The starting design was a 125-residue nanobody modelled against a four-helix bundle protein from the Cyanobacteriota/Melainabacteria group. All structures and outcomes here were computed, and none was confirmed by experiment.

Target: MGKKQKLYKLRANISSNVQQIKYLLEHCIFKSDDTLEKDILAEIALEKSEIISKMAEKIGRILNH

Starting nanobody: QVQLVESGGGSVQAGGSLRLSCAASGSISSNVLLGWFRQAPGKEREGVAALLVLIDLPYYANSVKGRFTVSLDNAKNTVYLQMNSLKPEDTALYYCAAWQLSPSANGSPRVKFYWGQGTQVTVSA

The two are predicted to dock like this:
Amino acid sequence: MGKKQKLYKLRANISSNVQQIKYLLEHCIFKSDDTLEKDILAEIALEKSEIISKMAEKIGRILNH
Amino acid sequence: QVQLVESGGGSVQAGGSLRLSCAASGSISSNVLLGWFRQAPGKEREGVAALLVLIDLPYYANSVKGRFTVSLDNAKNTVYLQMNSLKPEDTALYYCAAWQLSPSANGSPRVKFYWGQGTQVTVSA
Repeated sequence: MGKKQKLYKLRANISSNVQQIKYLLEHCIFKSDDTLEKDILAEIALEKSEIISKMAEKIGRILNH
Repeated sequence: QVQLVESGGGSVQAGGSLRLSCAASGSISSNVLLGWFRQAPGKEREGVAALLVLIDLPYYANSVKGRFTVSLDNAKNTVYLQMNSLKPEDTALYYCAAWQLSPSANGSPRVKFYWGQGTQVTVSA
């Protein structure tokens, strides 16, 4: 897989994870009254943000090489 | 162990601006998600804005997009809500909310939710 194709895939994966976080916030975290449910959903949002951060690091390495 | 203290509420005419502040005690590196909720009289509490701290991603309820801005000052461990172009329907008690990582006895960190006592915002026509 070439450098350009790797960058497109990383960008697409970041975009997908961002959309999933927005869905959790809008439909679950902002609407739920259950404190335990909010904590679990915030953990999922954190996991997705860690995935995004790692993908951003990979993009940086590709661009600096 | 986390304490959240809101300030900056008050009364303002429609079209005006206010900036809410929320000072949080505890470790700054522990913040996962910071946000603001509001509750108007006779209505359920609703999410207004949030900041996913690790990737600096803000999110806003549709009713406030383009008017409100959430931000974090890491040095002061303080989250802000800048509210512009205020409308009477923005009248509510505004709560600061924080989800923070805390160590557990099992060594795996857990996300815990905290909120403050709220600050009143009143927007007159």

Residues are numbered sequentially along each chain, without an antibody scheme. The nanobody lay across the target's helices, with CDR1 against target L25, I29 and L46, and CDR2 reaching from target V18 to I52. CDR3 covered target I29 and the stretch from T35 to E43, while framework residues F37 and G47 met target F30.

The first step was I28L in CDR1, where the isoleucine had no lasting contact with the target. The short version: likely far better predicted binding, so it was carried forward. The leucine made no lasting contact either, but binder N31 now lay against target L46 and hydrogen-bonded to its backbone, while binder V32 lost its hold there. The effect was probably indirect, through the shape of the loop.

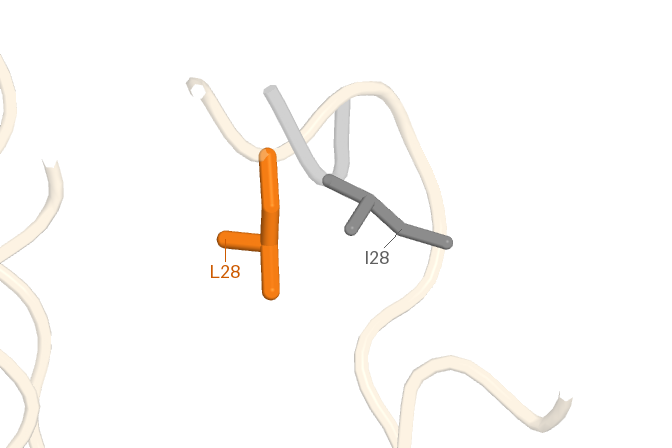
I28L, with the old side chain gray and the new one orange; target residues, blue in the close-ups, are too distant to be drawn here. Dashes in these pictures mark polar contacts in a single prediction; the discussion ignores those that don't recur across predictions.

L33I changed a CDR1 leucine that touched target L25, A42 and L46. In simulations, the variant was predicted to bind about as favorably as the running best, which stayed in place. Isoleucine kept target A42 and L46 but lost L25, suggesting some latitude in the shape of this hydrophobic side chain.

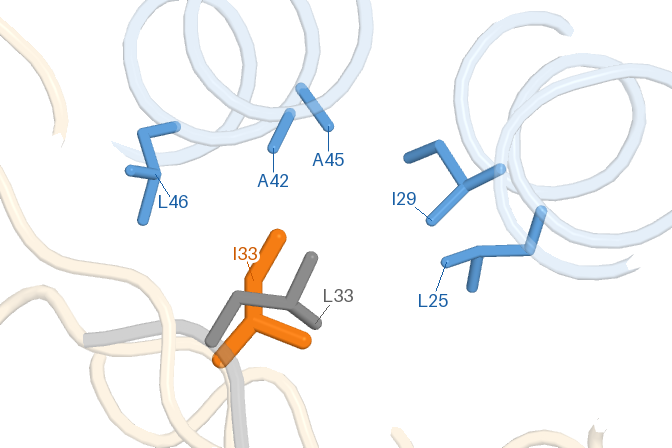
L33I with target L25, I29, A42, A45 and L46.

W99Y replaced a CDR3 tryptophan that rested against target I29, K38, D39 and A42 and hydrogen-bonded to D39. The prediction against the target was unfavorable, and the substitution was dropped. Tyrosine retained only target A42, and binder Y59 lost its hydrogen bond to target E26. The smaller ring probably covered this patch less well.

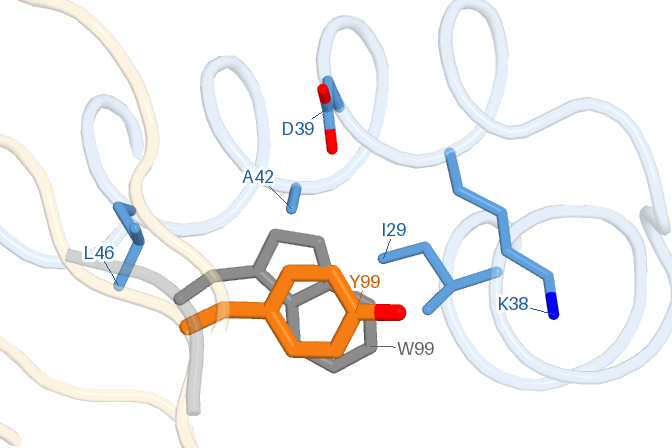
W99Y with target I29, K38, D39, A42 and L46.

L57I altered a CDR2 leucine lying against target V18 and I21. The predicted interface was about equal to that of the running best, so leucine stayed. Isoleucine held only target V18, and binder Y59 shifted from target E26 and F30 toward I21. The contacts do not explain why these losses cost so little.

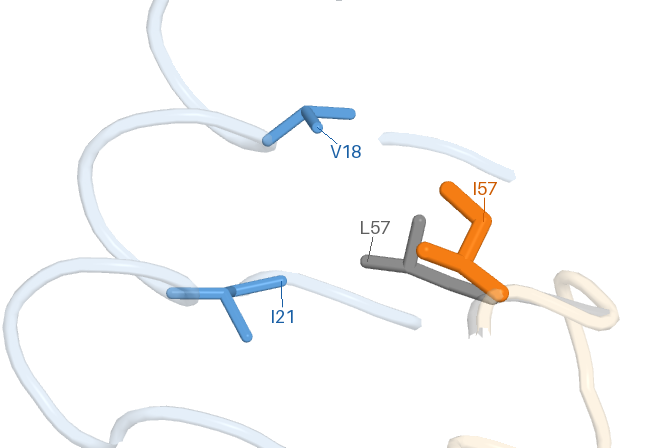
L57I with target V18 and I21.

L33V/Y59E changed the leucine touching target L25, A42 and L46, and a CDR2 tyrosine that covered target K22, L25, E26 and F30 and hydrogen-bonded to E26. Introducing the pair was predicted to lower binding, and it was set aside. Valine reached only target L46, and glutamate lost all contact with target E26. Reduced hydrophobic coverage and repulsion between the two glutamates were both plausible causes, but the step did not separate them.

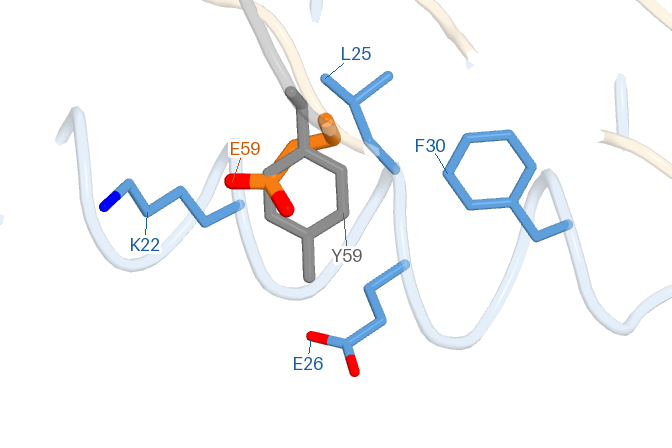
Y59E with target K22, L25, E26 and F30.

Y59W/L101Q changed the same tyrosine along with a CDR3 leucine that touched target L46. The short version: likely no real change, and neither was kept. Tryptophan preserved target L25, F30 and the hydrogen bond to E26, while glutamine only grazed target E43. An aromatic hydrogen-bond donor appeared to suit position 59, and the leucine at 101 seemed dispensable.

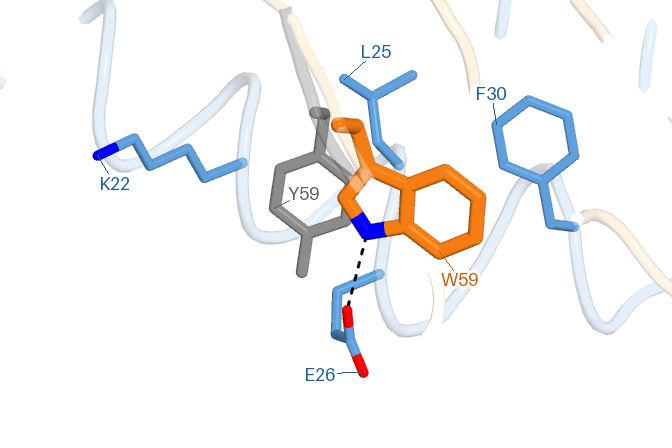
Y59W with target K22, L25, E26 and F30.

L52V/L101K replaced a CDR2 leucine contacting target I21 and S49, and the CDR3 leucine against target L46. In simulations, this variant was predicted to bind more favorably, and it became the running best. Valine only brushed its old partners, lysine sat loosely near target E47 and E50, and binder G47 regained a backbone hydrogen bond with target F30. A positive charge near those glutamates may have helped, though neither substitution was tested alone.

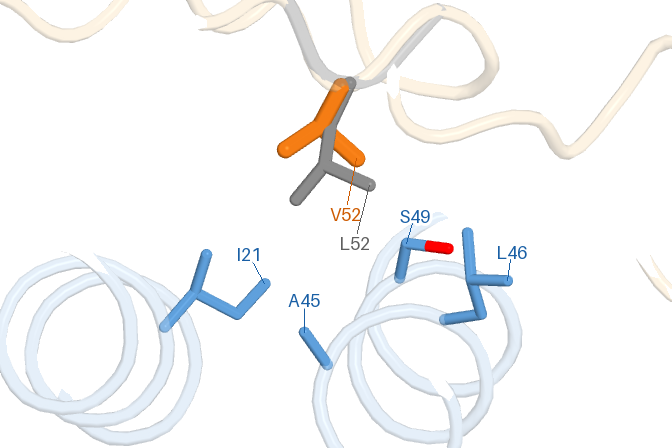
L52V with target I21, A45, L46 and S49.

L54G/L57I changed two CDR2 leucines, the first against target S49, E50 and S53, the second against target V18. The computed effect was strongly unfavorable, and the pair was discarded. Glycine made only faint contact with target S49 and S53, isoleucine kept target V18, and binder Y59 slipped off target E26 and F30. Since L57I alone had been neutral in an earlier background, the likelier cause was L54G, which removed a side chain and may have loosened the loop.

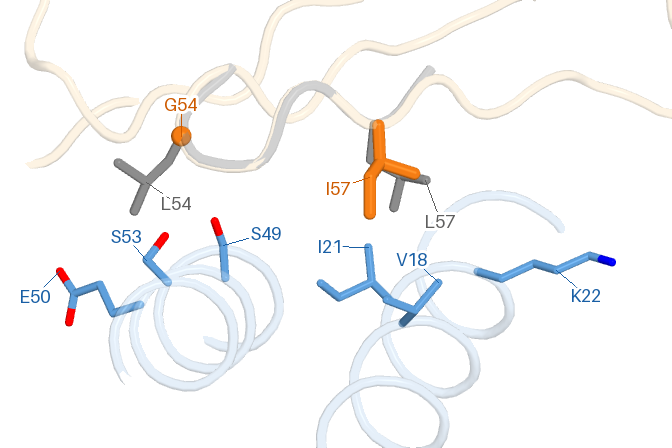
L54G/L57I with target V18, I21, K22, S49, E50 and S53.

V32Y/R110N changed a CDR1 valine that skimmed target L46 and a CDR3 arginine with no persistent contact. The predicted interface roughly matched that of the running best, which was retained. Asparagine settled against target E43, but tyrosine still only skimmed target L46, so its extra bulk apparently found little to cover.

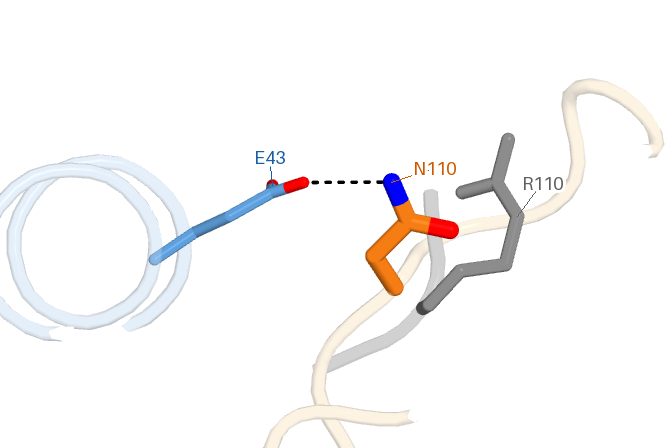
R110N with target E43.

F113Y added a hydroxyl to a CDR3 phenylalanine in light contact with target T35 and D39. Introducing it was expected to leave binding about the same, and it was not adopted. Tyrosine sat more firmly against both residues but formed no hydrogen bond, so closer ring contact with this polar patch seemed to offer little.

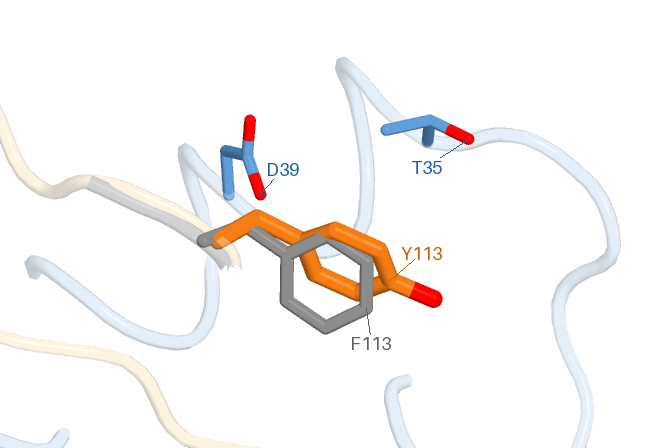
F113Y with target T35 and D39.

N31I replaced a CDR1 asparagine that lay against target L46 and hydrogen-bonded to its backbone and to target S49 and E50. The short version: likely far worse predicted binding, so asparagine stayed. Isoleucine made no lasting contact with the target. Its side chain cannot form hydrogen bonds, and the loop had probably depended on them as an anchor.

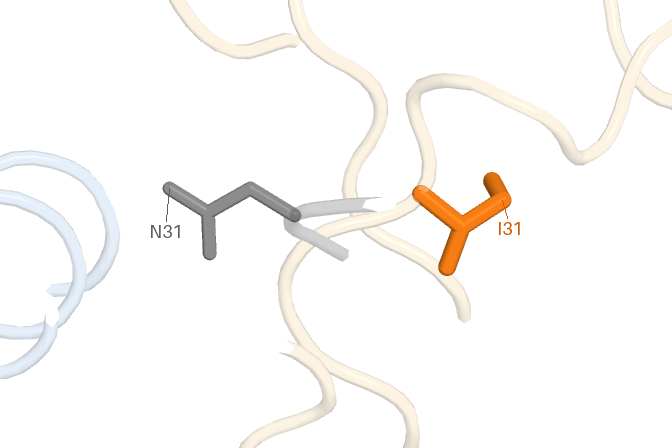
N31I, with the old binder laid onto the new pose and no target residue near enough to draw.

N31Y put tyrosine in place of that same hydrogen-bonding asparagine. In simulations, the variant was predicted to bind far less favorably than the running best, and it was dropped. Tyrosine also failed to engage the target, and binder W99 lost target D39. A hydroxyl on a long, rigid ring apparently could not stand in for the compact amide.

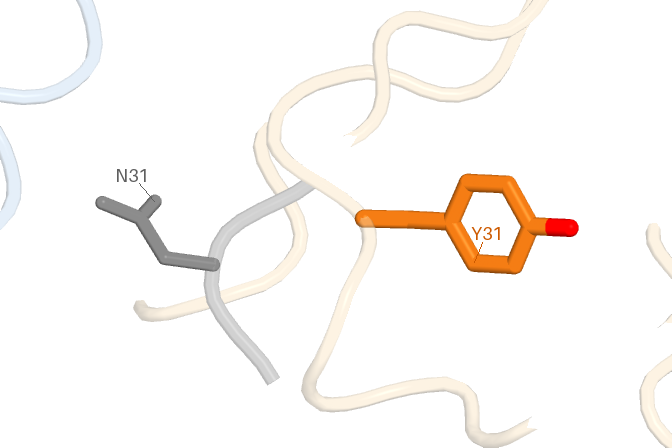
N31Y, with the old binder laid onto the new pose and no target residue near enough to draw.

L33I/W99F changed the leucine then touching target L25 and A42, and the tryptophan that contacted target K38 and A42 and hydrogen-bonded to D39. The pair had no clear predicted effect and was not kept. Isoleucine moved to target L46 and phenylalanine to target I29, losing the hydrogen bond. A new salt bridge between binder K101 and target E43 may have compensated.

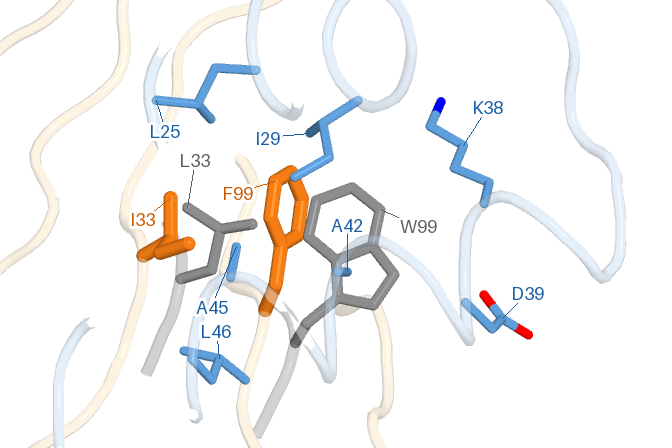
L33I/W99F with target L25, I29, K38, D39, A42, A45 and L46.

F113S swapped the phenylalanine that grazed target T35 and D39 for a small polar residue. The predicted interface was better, and the variant became the running best. Serine hydrogen-bonded to target D39, and binder R110 formed a salt bridge with target E43. The short side chain probably placed its hydroxyl where tyrosine could not, and may have let CDR3 settle against the acidic surface.

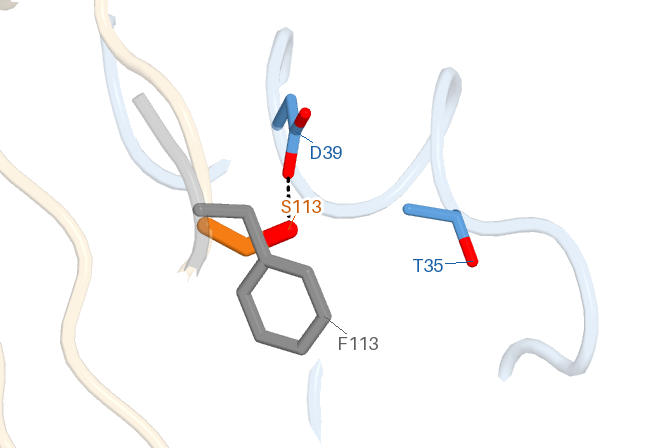
F113S with target T35 and D39.

P109A replaced a CDR3 proline that only brushed target E43. Introducing it was predicted to leave binding essentially intact, and proline was retained. Alanine was just as peripheral, and although binder V111 lost its backbone hydrogen bond to target E43, the proline ring did not appear essential.

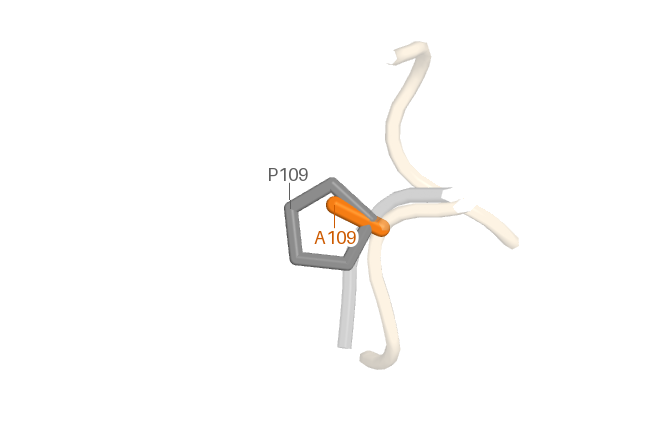
P109A, with no target residue close enough to be drawn.

V32Y/W99F changed the valine skimming target L46 and the tryptophan against target K38, D39 and A42. The short version: likely worse predicted binding, so the running best stood. Tyrosine remained marginal, phenylalanine kept target K38 and A42 but lost the hydrogen bond to D39, and binder R110 lost its salt bridge. W99F was the more plausible cause, but each substitution had appeared in a neutral pair, so the cost may have depended on the surrounding residues.

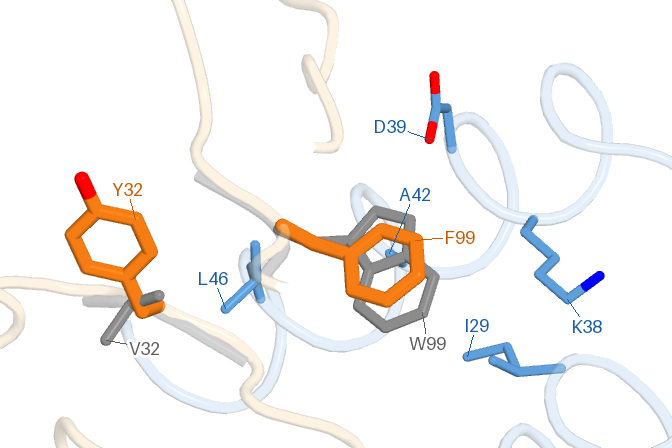
W99F and V32Y with target I29, K38, D39, A42 and L46.

L57F enlarged the CDR2 leucine that touched target V18. In simulations, the variant was predicted to bind about as favorably as the running best, and it was not taken up. Phenylalanine reached target I21 and K22 as well as V18, suggesting that this edge accepted various hydrophobic side chains without rewarding extra contact.

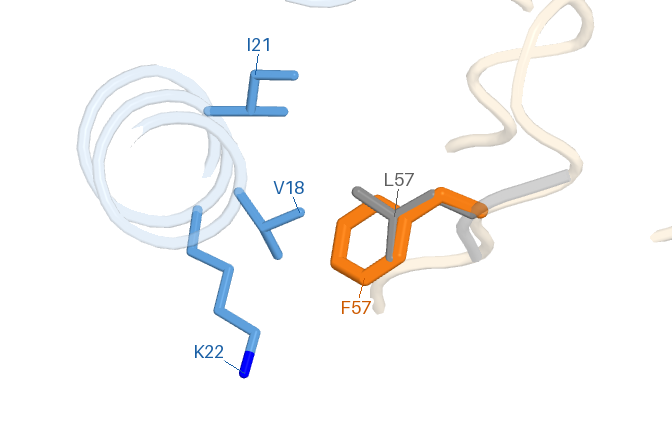
L57F with target V18, I21 and K22.

The best design overall was I28L/L52V/L101K/F113S. It was predicted to bind far better than the start, with a confidently modelled interface.

Final nanobody: QVQLVESGGGSVQAGGSLRLSCAASGSLSSNVLLGWFRQAPGKEREGVAALVVLIDLPYYANSVKGRFTVSLDNAKNTVYLQMNSLKPEDTALYYCAAWQKSPSANGSPRVKSYWGQGTQVTVSA

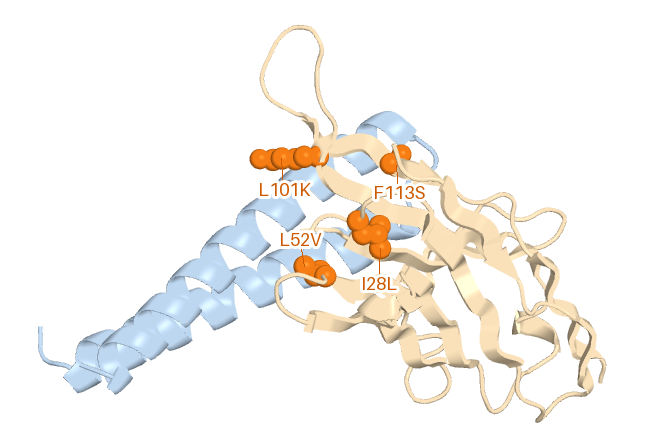
The final complex, with the target pale blue, the binder pale orange and the substituted side chains as orange spheres.

For this target, the predictions favored hydrophobic coverage held in place by short polar contacts. In CDR1, that meant asparagine at binder position 31 for the target L46 backbone and S49, leucine at 28 probably shaping the loop, and leucine or isoleucine at 33 near target L25, A42 and L46. In CDR2, they favored keeping leucine at 54 against target E50 and S53, and an aromatic donor at 59 spanning target L25, E26 and F30. Framework F37 and G47 also held target F30 in the final model, though neither was varied.

Along the target's acidic stretch, the predictions favored binder W99 and S113 donating hydrogen bonds to D39, and lysine at 101 when paired with valine at 52. Binder R110 bridged to target E43 in the final model, while positions 57 and 109 looked tolerant. The changes to avoid were hydrophobic or bulky residues at 31 and tyrosine at 99, with phenylalanine there a risk. Glycine at 54, and glutamate at 59 together with valine at 33, were also disfavored, although that evidence came only from paired substitutions.